# Side-chain replacements in a minibinder against a SnoaL-like protein

The target was a SnoaL-like protein from the Terrabacteria group.

Target sequence: MKEPWVRRKYDETRLWMRMAYGDANRAWLRNELGDRIHPDWNNRTARPGRWEIARKHLRTLVKALVDRFGEVHVYLEFSTTERCDRRCQSATGDDCTCSCRGERHGGGTYWADWQLVGEETLVGPVGRVERHYVVRRGDLD

Starting binder sequence: QSLAEVERLEAARRRQDERRLRIVRRRKARVGGSIEAWERFEEEMNEFDSPFDKVGEEFDRLIRAARRRLQ

All structures and outcomes below came from computational prediction, and none from measurement.

1. The first mutant carried L21Y in the binder's first helix, where Leu21 had rested against Asp23 in a target loop. In silico, its affinity fell far below that of the starting design, which remained the baseline. No reliable bound structure emerged. The aromatic ring may have been too bulky for the space beside that loop.

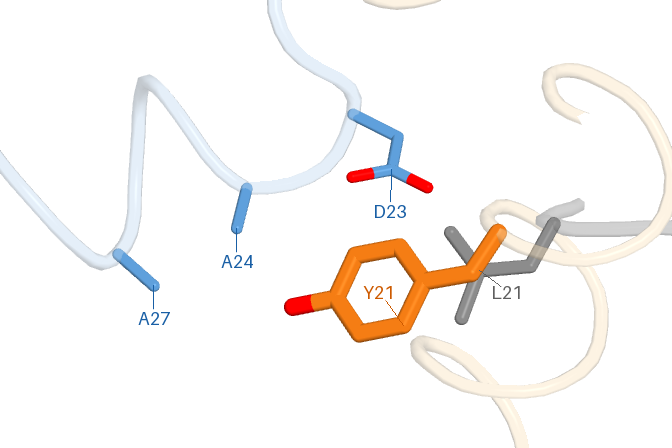
Replacement L21Y near target Asp23, Ala24 and Ala27, with the old side chain gray, the new one orange and the target's residues blue. These views use one predicted model apiece and draw its polar contacts as dashes; the text goes by what most predictions agree on, which may be fewer bonds.

2. E42Q and D49H changed the binder's second helix. Glu42 had formed a salt bridge with target Arg18 and a hydrogen bond to the backbone of target Tyr21. Asp49 had also hydrogen-bonded to that tyrosine, and both had packed against it. Predicted affinity went down sharply, and the baseline stood. The mutant could not be placed with confidence. Removing two acids probably disturbed the polar contacts around the tyrosine, though their separate effects were unknown.

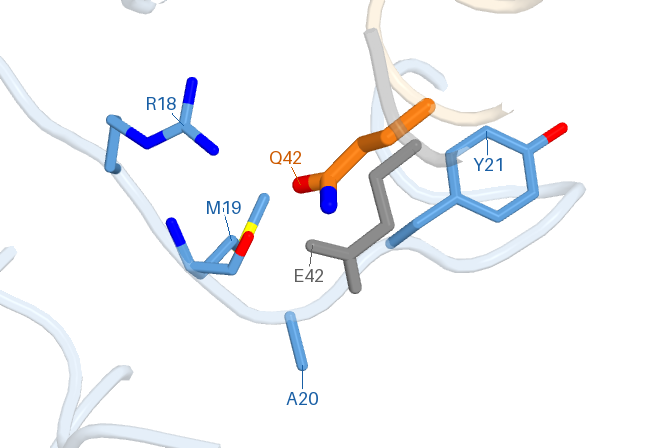
Replacement E42Q near target Arg18, Met19, Ala20 and Tyr21.

3. Next came L21M and E57R. Binder Leu21 had touched target Asp23, and binder Glu57 had paired with Arg30 on a target helix. Modelled binding was diminished, so neither was kept. The methionine preserved the leucine's contact, while the new arginine lay against target Arg30. Trading a salt bridge for two neighboring positive charges was the likelier cause.

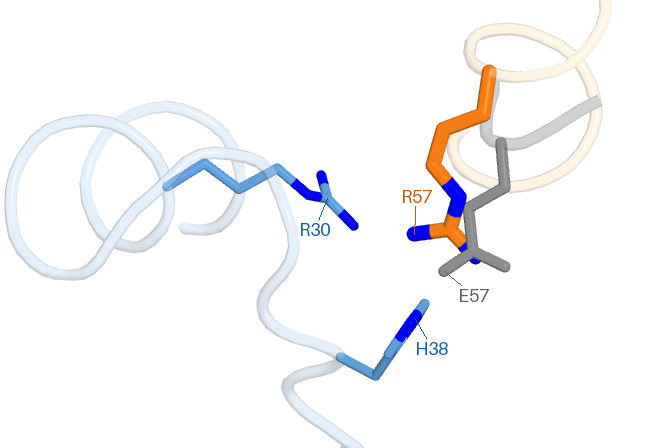
Replacement E57R near target Arg30 and His38.

4. G32P altered a binder loop residue with no lasting target contact, and S50Q altered a second-helix serine that had hydrogen-bonded to target Arg26. So edited, the binder was expected to bind more strongly, and it became the baseline. Binder Gln50 packed against Trp41 on a target strand, while Pro32 made no steady contact. Binder Glu57 switched from target Arg30 to Arg26, and binder Arg64 came near the like-charged Arg30. Glutamine's longer reach may have helped, as may a loop stiffened by proline.

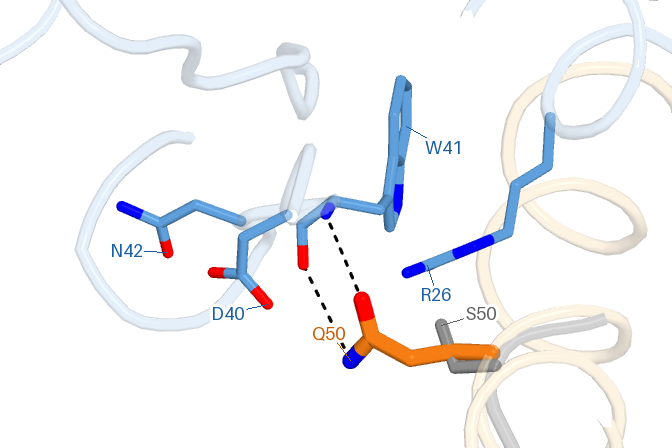
Replacement S50Q near target Arg26, Asp40, Trp41 and Asn42.

5. This mutant combined R25A and N46E. Binder Arg25 had made a salt bridge with target Asp23, and binder Asn46 had lain against target Tyr21 and Trp41. Its computed affinity declined relative to the baseline, which was retained. The alanine lost touch with the target. The glutamate kept both aromatic contacts, added target Trp51, and hydrogen-bonded to target Asn25 and, through backbone, Arg26. Either the lost salt bridge or a charge among aromatic rings could have outweighed these additions.

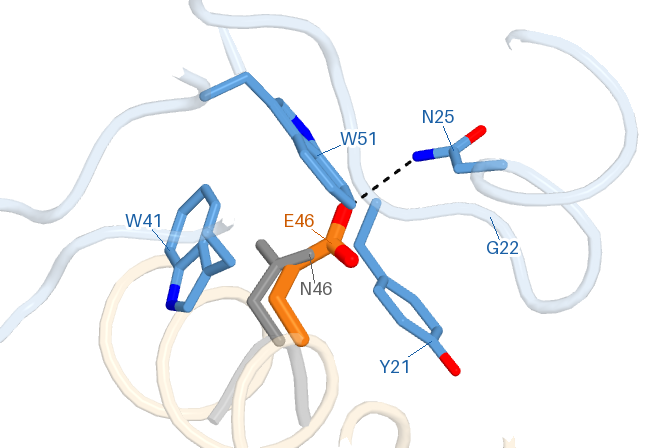
Replacement N46E near target Tyr21, Gly22, Asn25, Trp41 and Trp51.

6. D49S and K54H replaced binder Asp49, the hydrogen-bond partner of target Tyr21, and binder Lys54, which had paired with target Asp40. Predicted affinity dropped steeply, and both were discarded. No dependable complex was obtained. Serine may have been too short to cover the tyrosine, and a mostly neutral histidine would substitute poorly in a salt bridge.

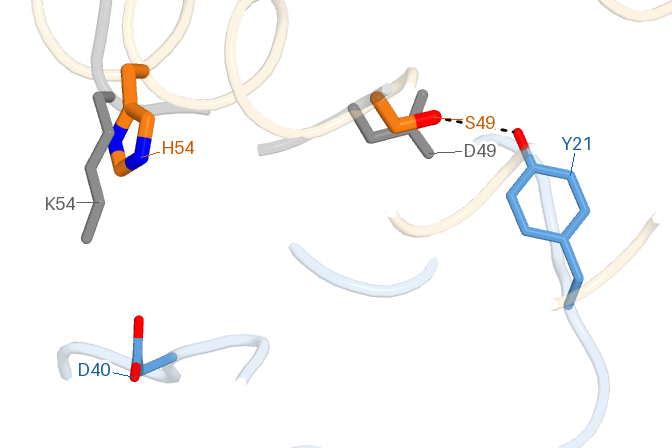
Replacements D49S and K54H near target Tyr21 and Asp40.

7. Here N46E was examined alone, at the asparagine that had packed against target Tyr21 and Trp41. Binding was diminished in the prediction, leaving the baseline unchanged. The glutamate again reached target Trp51 and Asn25, and now formed a salt bridge with target Arg26. However, three binder contacts disappeared: Arg25 with target Asp23, Phe41 with target Tyr21, and Gln50 with target Trp41. The longer, charged side chain apparently made its own contacts at its neighbors' expense.

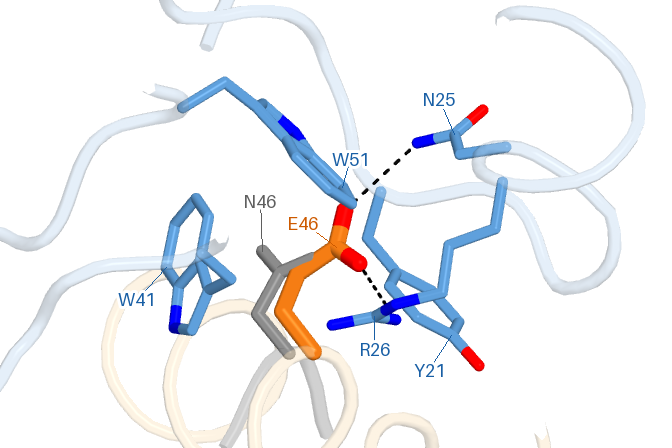
Replacement N46E near target Tyr21, Asn25, Arg26, Trp41 and Trp51.

8. M45H and D49Q changed two binder residues a helical turn apart, both packed against target Tyr21 and the aspartate also hydrogen-bonded to it. The mutant was predicted to bind far less strongly and was set aside. Its position on the target was uncertain. Exchanging flexible, nonpolar methionine for a polar ring may have spoiled the tyrosine's seat, but the glutamine could also have contributed.

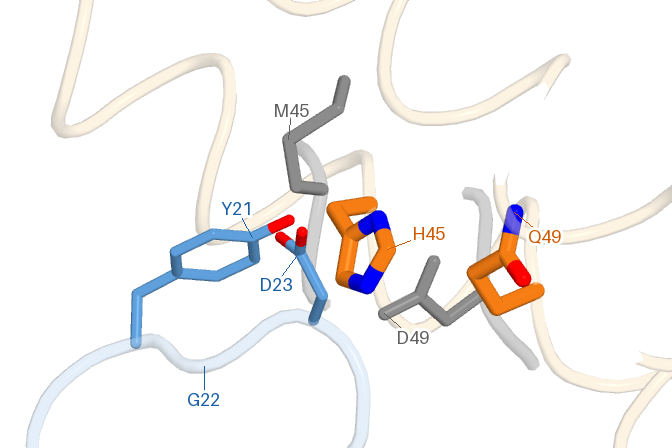
Replacements M45H and D49Q near target Tyr21, Gly22 and Asp23.

9. E43D was paired with D49L. Binder Glu43 had formed a salt bridge with target Arg18, touched target Pro48 and hydrogen-bonded to the backbone of target Gly49, while binder Asp49 had engaged target Tyr21. In silico, affinity was on par with the baseline, which stayed in place. Binder Asp43 kept the Arg18 and Gly49 interactions and gained target Trp41, whereas Leu49 only grazed the target. Several first-helix contacts vanished, but binder Lys28 paired with target Asp23. Gains seemingly offset losses, so the aspartate at position 49 was dispensable in this combination.

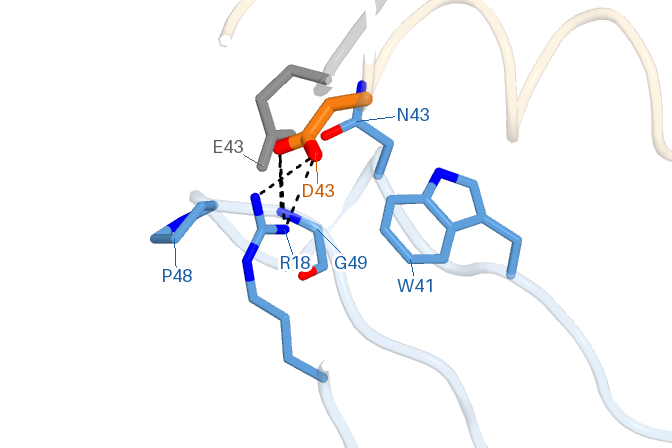
Replacement E43D near target Arg18, Trp41, Asn43, Pro48 and Gly49.

10. V24K replaced a first-helix valine that had sat against target Tyr21. Predicted affinity fell a long way, and the valine was retained. The mutant had no trustworthy binding arrangement. A long, charged lysine probably fitted badly where a compact hydrophobic group had met the ring.

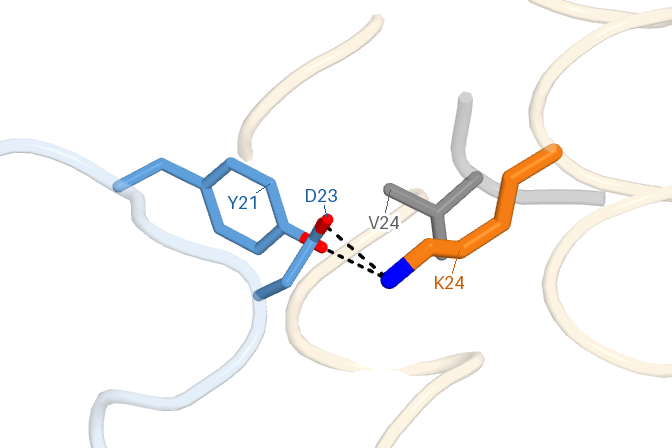
Replacement V24K near target Tyr21 and Asp23.

11. E43R was combined with N46E. Binder Glu43 had been a partner of target Arg18, and binder Asn46 had touched target Tyr21 and Trp41. Modelled binding was greatly diminished, and the baseline held. No convincing complex formed. Since N46E alone had cost less, the charge reversal at position 43 probably added to the damage by repelling target Arg18.

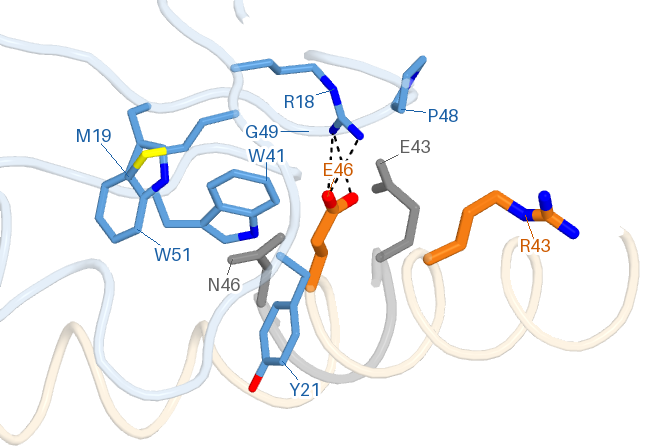
Replacements N46E and E43R near target Arg18, Tyr21, Trp41, Pro48, Gly49 and Trp51.

12. R20Y and K54N removed two positive charges from the binder. Arg20 had hydrogen-bonded to the backbone of target Asp23, and Lys54 had made a salt bridge with target Asp40. The edited binder was expected to bind much less strongly and was not carried forward. Its placement was unresolved. Both polar links were plausibly lost, though neither replacement was tested separately.

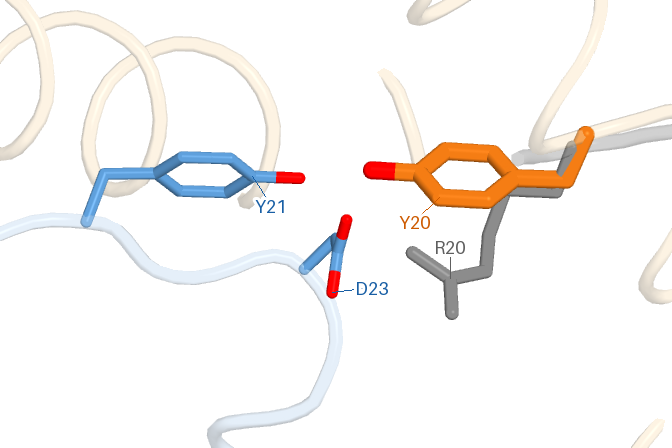
Replacement R20Y near target Tyr21 and Asp23, with the mutant superimposed on the earlier design's pose.

13. E47A shortened a second-helix glutamate that had packed against and hydrogen-bonded to Asn43 in a target loop. Computed affinity improved over the baseline, and this mutant took its place. The alanine hardly brushed target Trp41 and Asn43, but binder Gln50 gained hydrogen bonds to target Arg26 and Asp40. Trimming one side chain may have let its neighbor, a turn away, settle more favorably.

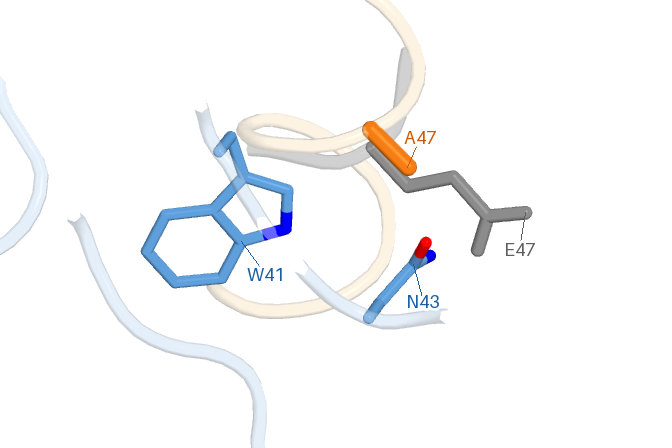
Replacement E47A near target Trp41 and Asn43.

14. A47I and K54R changed two lightly engaged binder residues: Ala47 had skimmed target Trp41 and Asn43, and Lys54 by now only grazed target Asp40. Predicted affinity went down, so both were dropped. The isoleucine packed against target Asn43, and the arginine found no steady partner. Binder Gln50 lost both hydrogen bonds it had just gained, and binder Phe41 left target Tyr21. This again suggested that bulk at position 47 hindered the glutamine, although K54R might have shared responsibility.

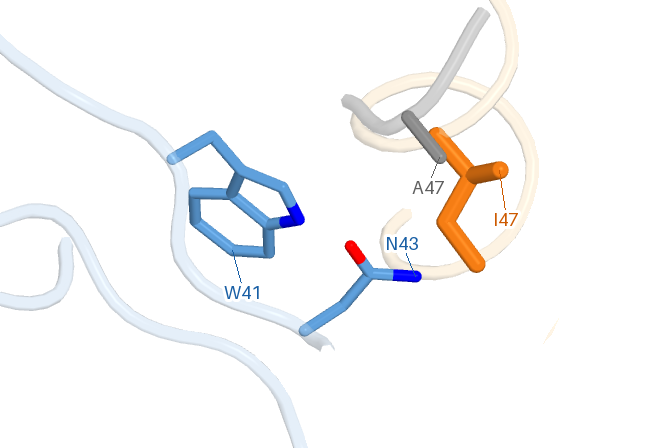
Replacement A47I near target Trp41 and Asn43.

15. K28R changed a first-helix lysine without a steady target contact, and E57L changed a glutamate that now only just reached target Arg30 and His38. Binding was enhanced in the model, and the pair entered the baseline. Binder Leu57 lay against target Arg30, while binder Arg28 stayed unengaged. Leucine could cover the nonpolar stretch of the target's arginine without bringing a positive charge, making it the more likely, though unproven, source of the gain.

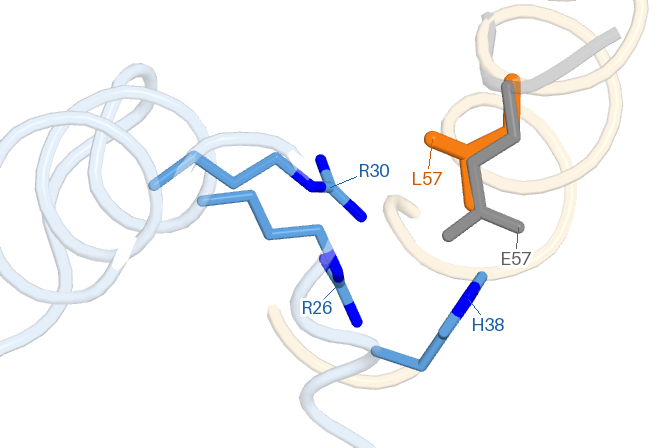
Replacement E57L near target Arg26, Arg30 and His38.

16. M45V and D49R replaced binder Met45 and Asp49, which had packed against target Tyr21, with the aspartate adding a hydrogen bond. The mutant was predicted to bind far more weakly, and the baseline was kept. It yielded no credible bound structure. Valine has less reach and suits helices less well than methionine, and the new arginine may have been repelled by target Arg26.

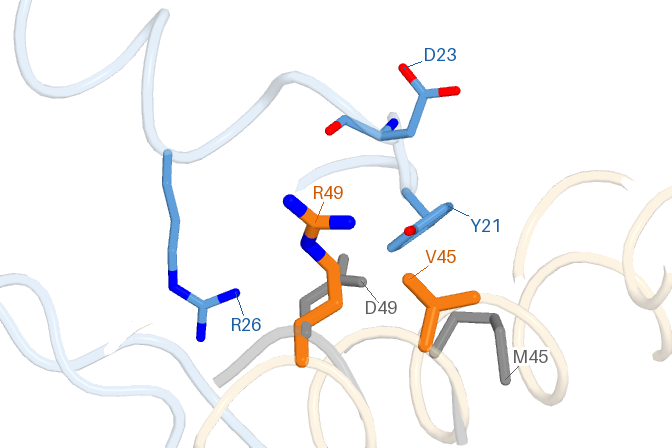
Replacements D49R and M45V near target Tyr21, Asp23 and Arg26, with the mutant superimposed on the earlier design's pose.

17. V24I and F41W enlarged binder Val24 and Phe41, which had met target Tyr21 from different helices. In silico, affinity declined markedly, and neither was adopted. The binder's new tryptophan still touched the tyrosine, but the isoleucine scarcely did, and binder Arg25 lost its salt bridge to target Asp23. Crowding was a possible cause, though these modest contact changes did not fully explain so large a fall.

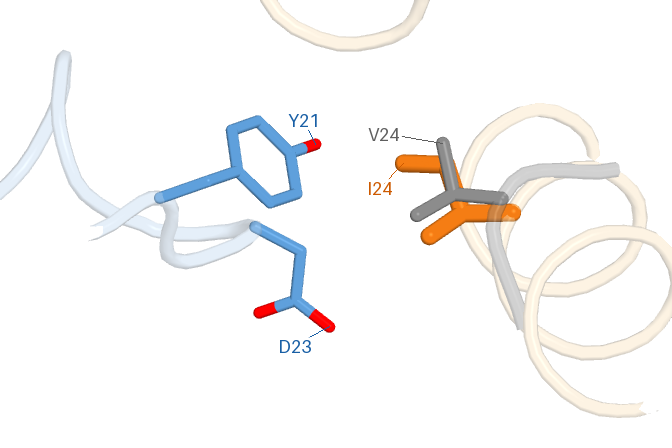
Replacement V24I near target Tyr21 and Asp23.

The best design overall was mutant 15, carrying K28R, G32P, E47A, S50Q and E57L. Its modelled interface was confident, and its predicted binding was far better than that of the starting design.

Final binder sequence: QSLAEVERLEAARRRQDERRLRIVRRRRARVPGSIEAWERFEEEMNAFDQPFDKVGLEFDRLIRAARRRLQ

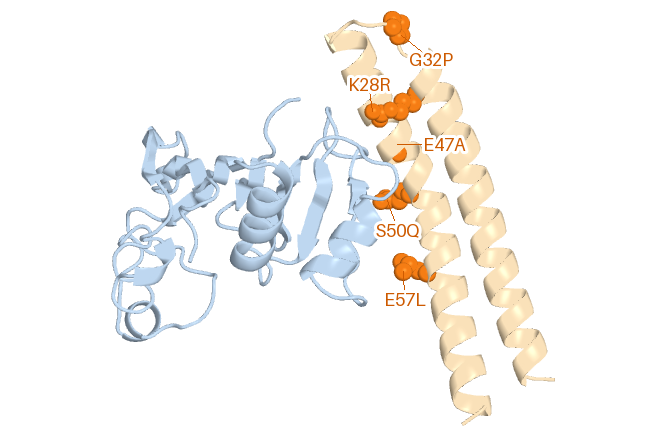
The whole final complex, with the target pale blue, the binder pale orange and side chains that differ from the start as orange spheres.

The predictions favored a close fit around target Tyr21, made by hydrophobic binder residues Val24, Phe41 and Met45 and polar Glu42, Asn46 and Asp49. Beside them, binder Arg20, Leu21 and Arg25 held target Asp23 through a backbone hydrogen bond, packing and a salt bridge. Acids at binder positions 43 and 53 met target Arg18 and the Arg26–Arg30 pair, respectively. The preferred design also had a small residue at 47, a glutamine at 50 reaching target Arg26, Asp40 and Trp41, and a leucine at 57 against target Arg30.

On the binder, the predictions argued against tyrosine at 21, lysine at 24 and glutamate at 46. Less certainly, because these replacements came in pairs, they disfavored positive charges facing the target's arginines, bulk at 47, and most of the changes tried around target Tyr21.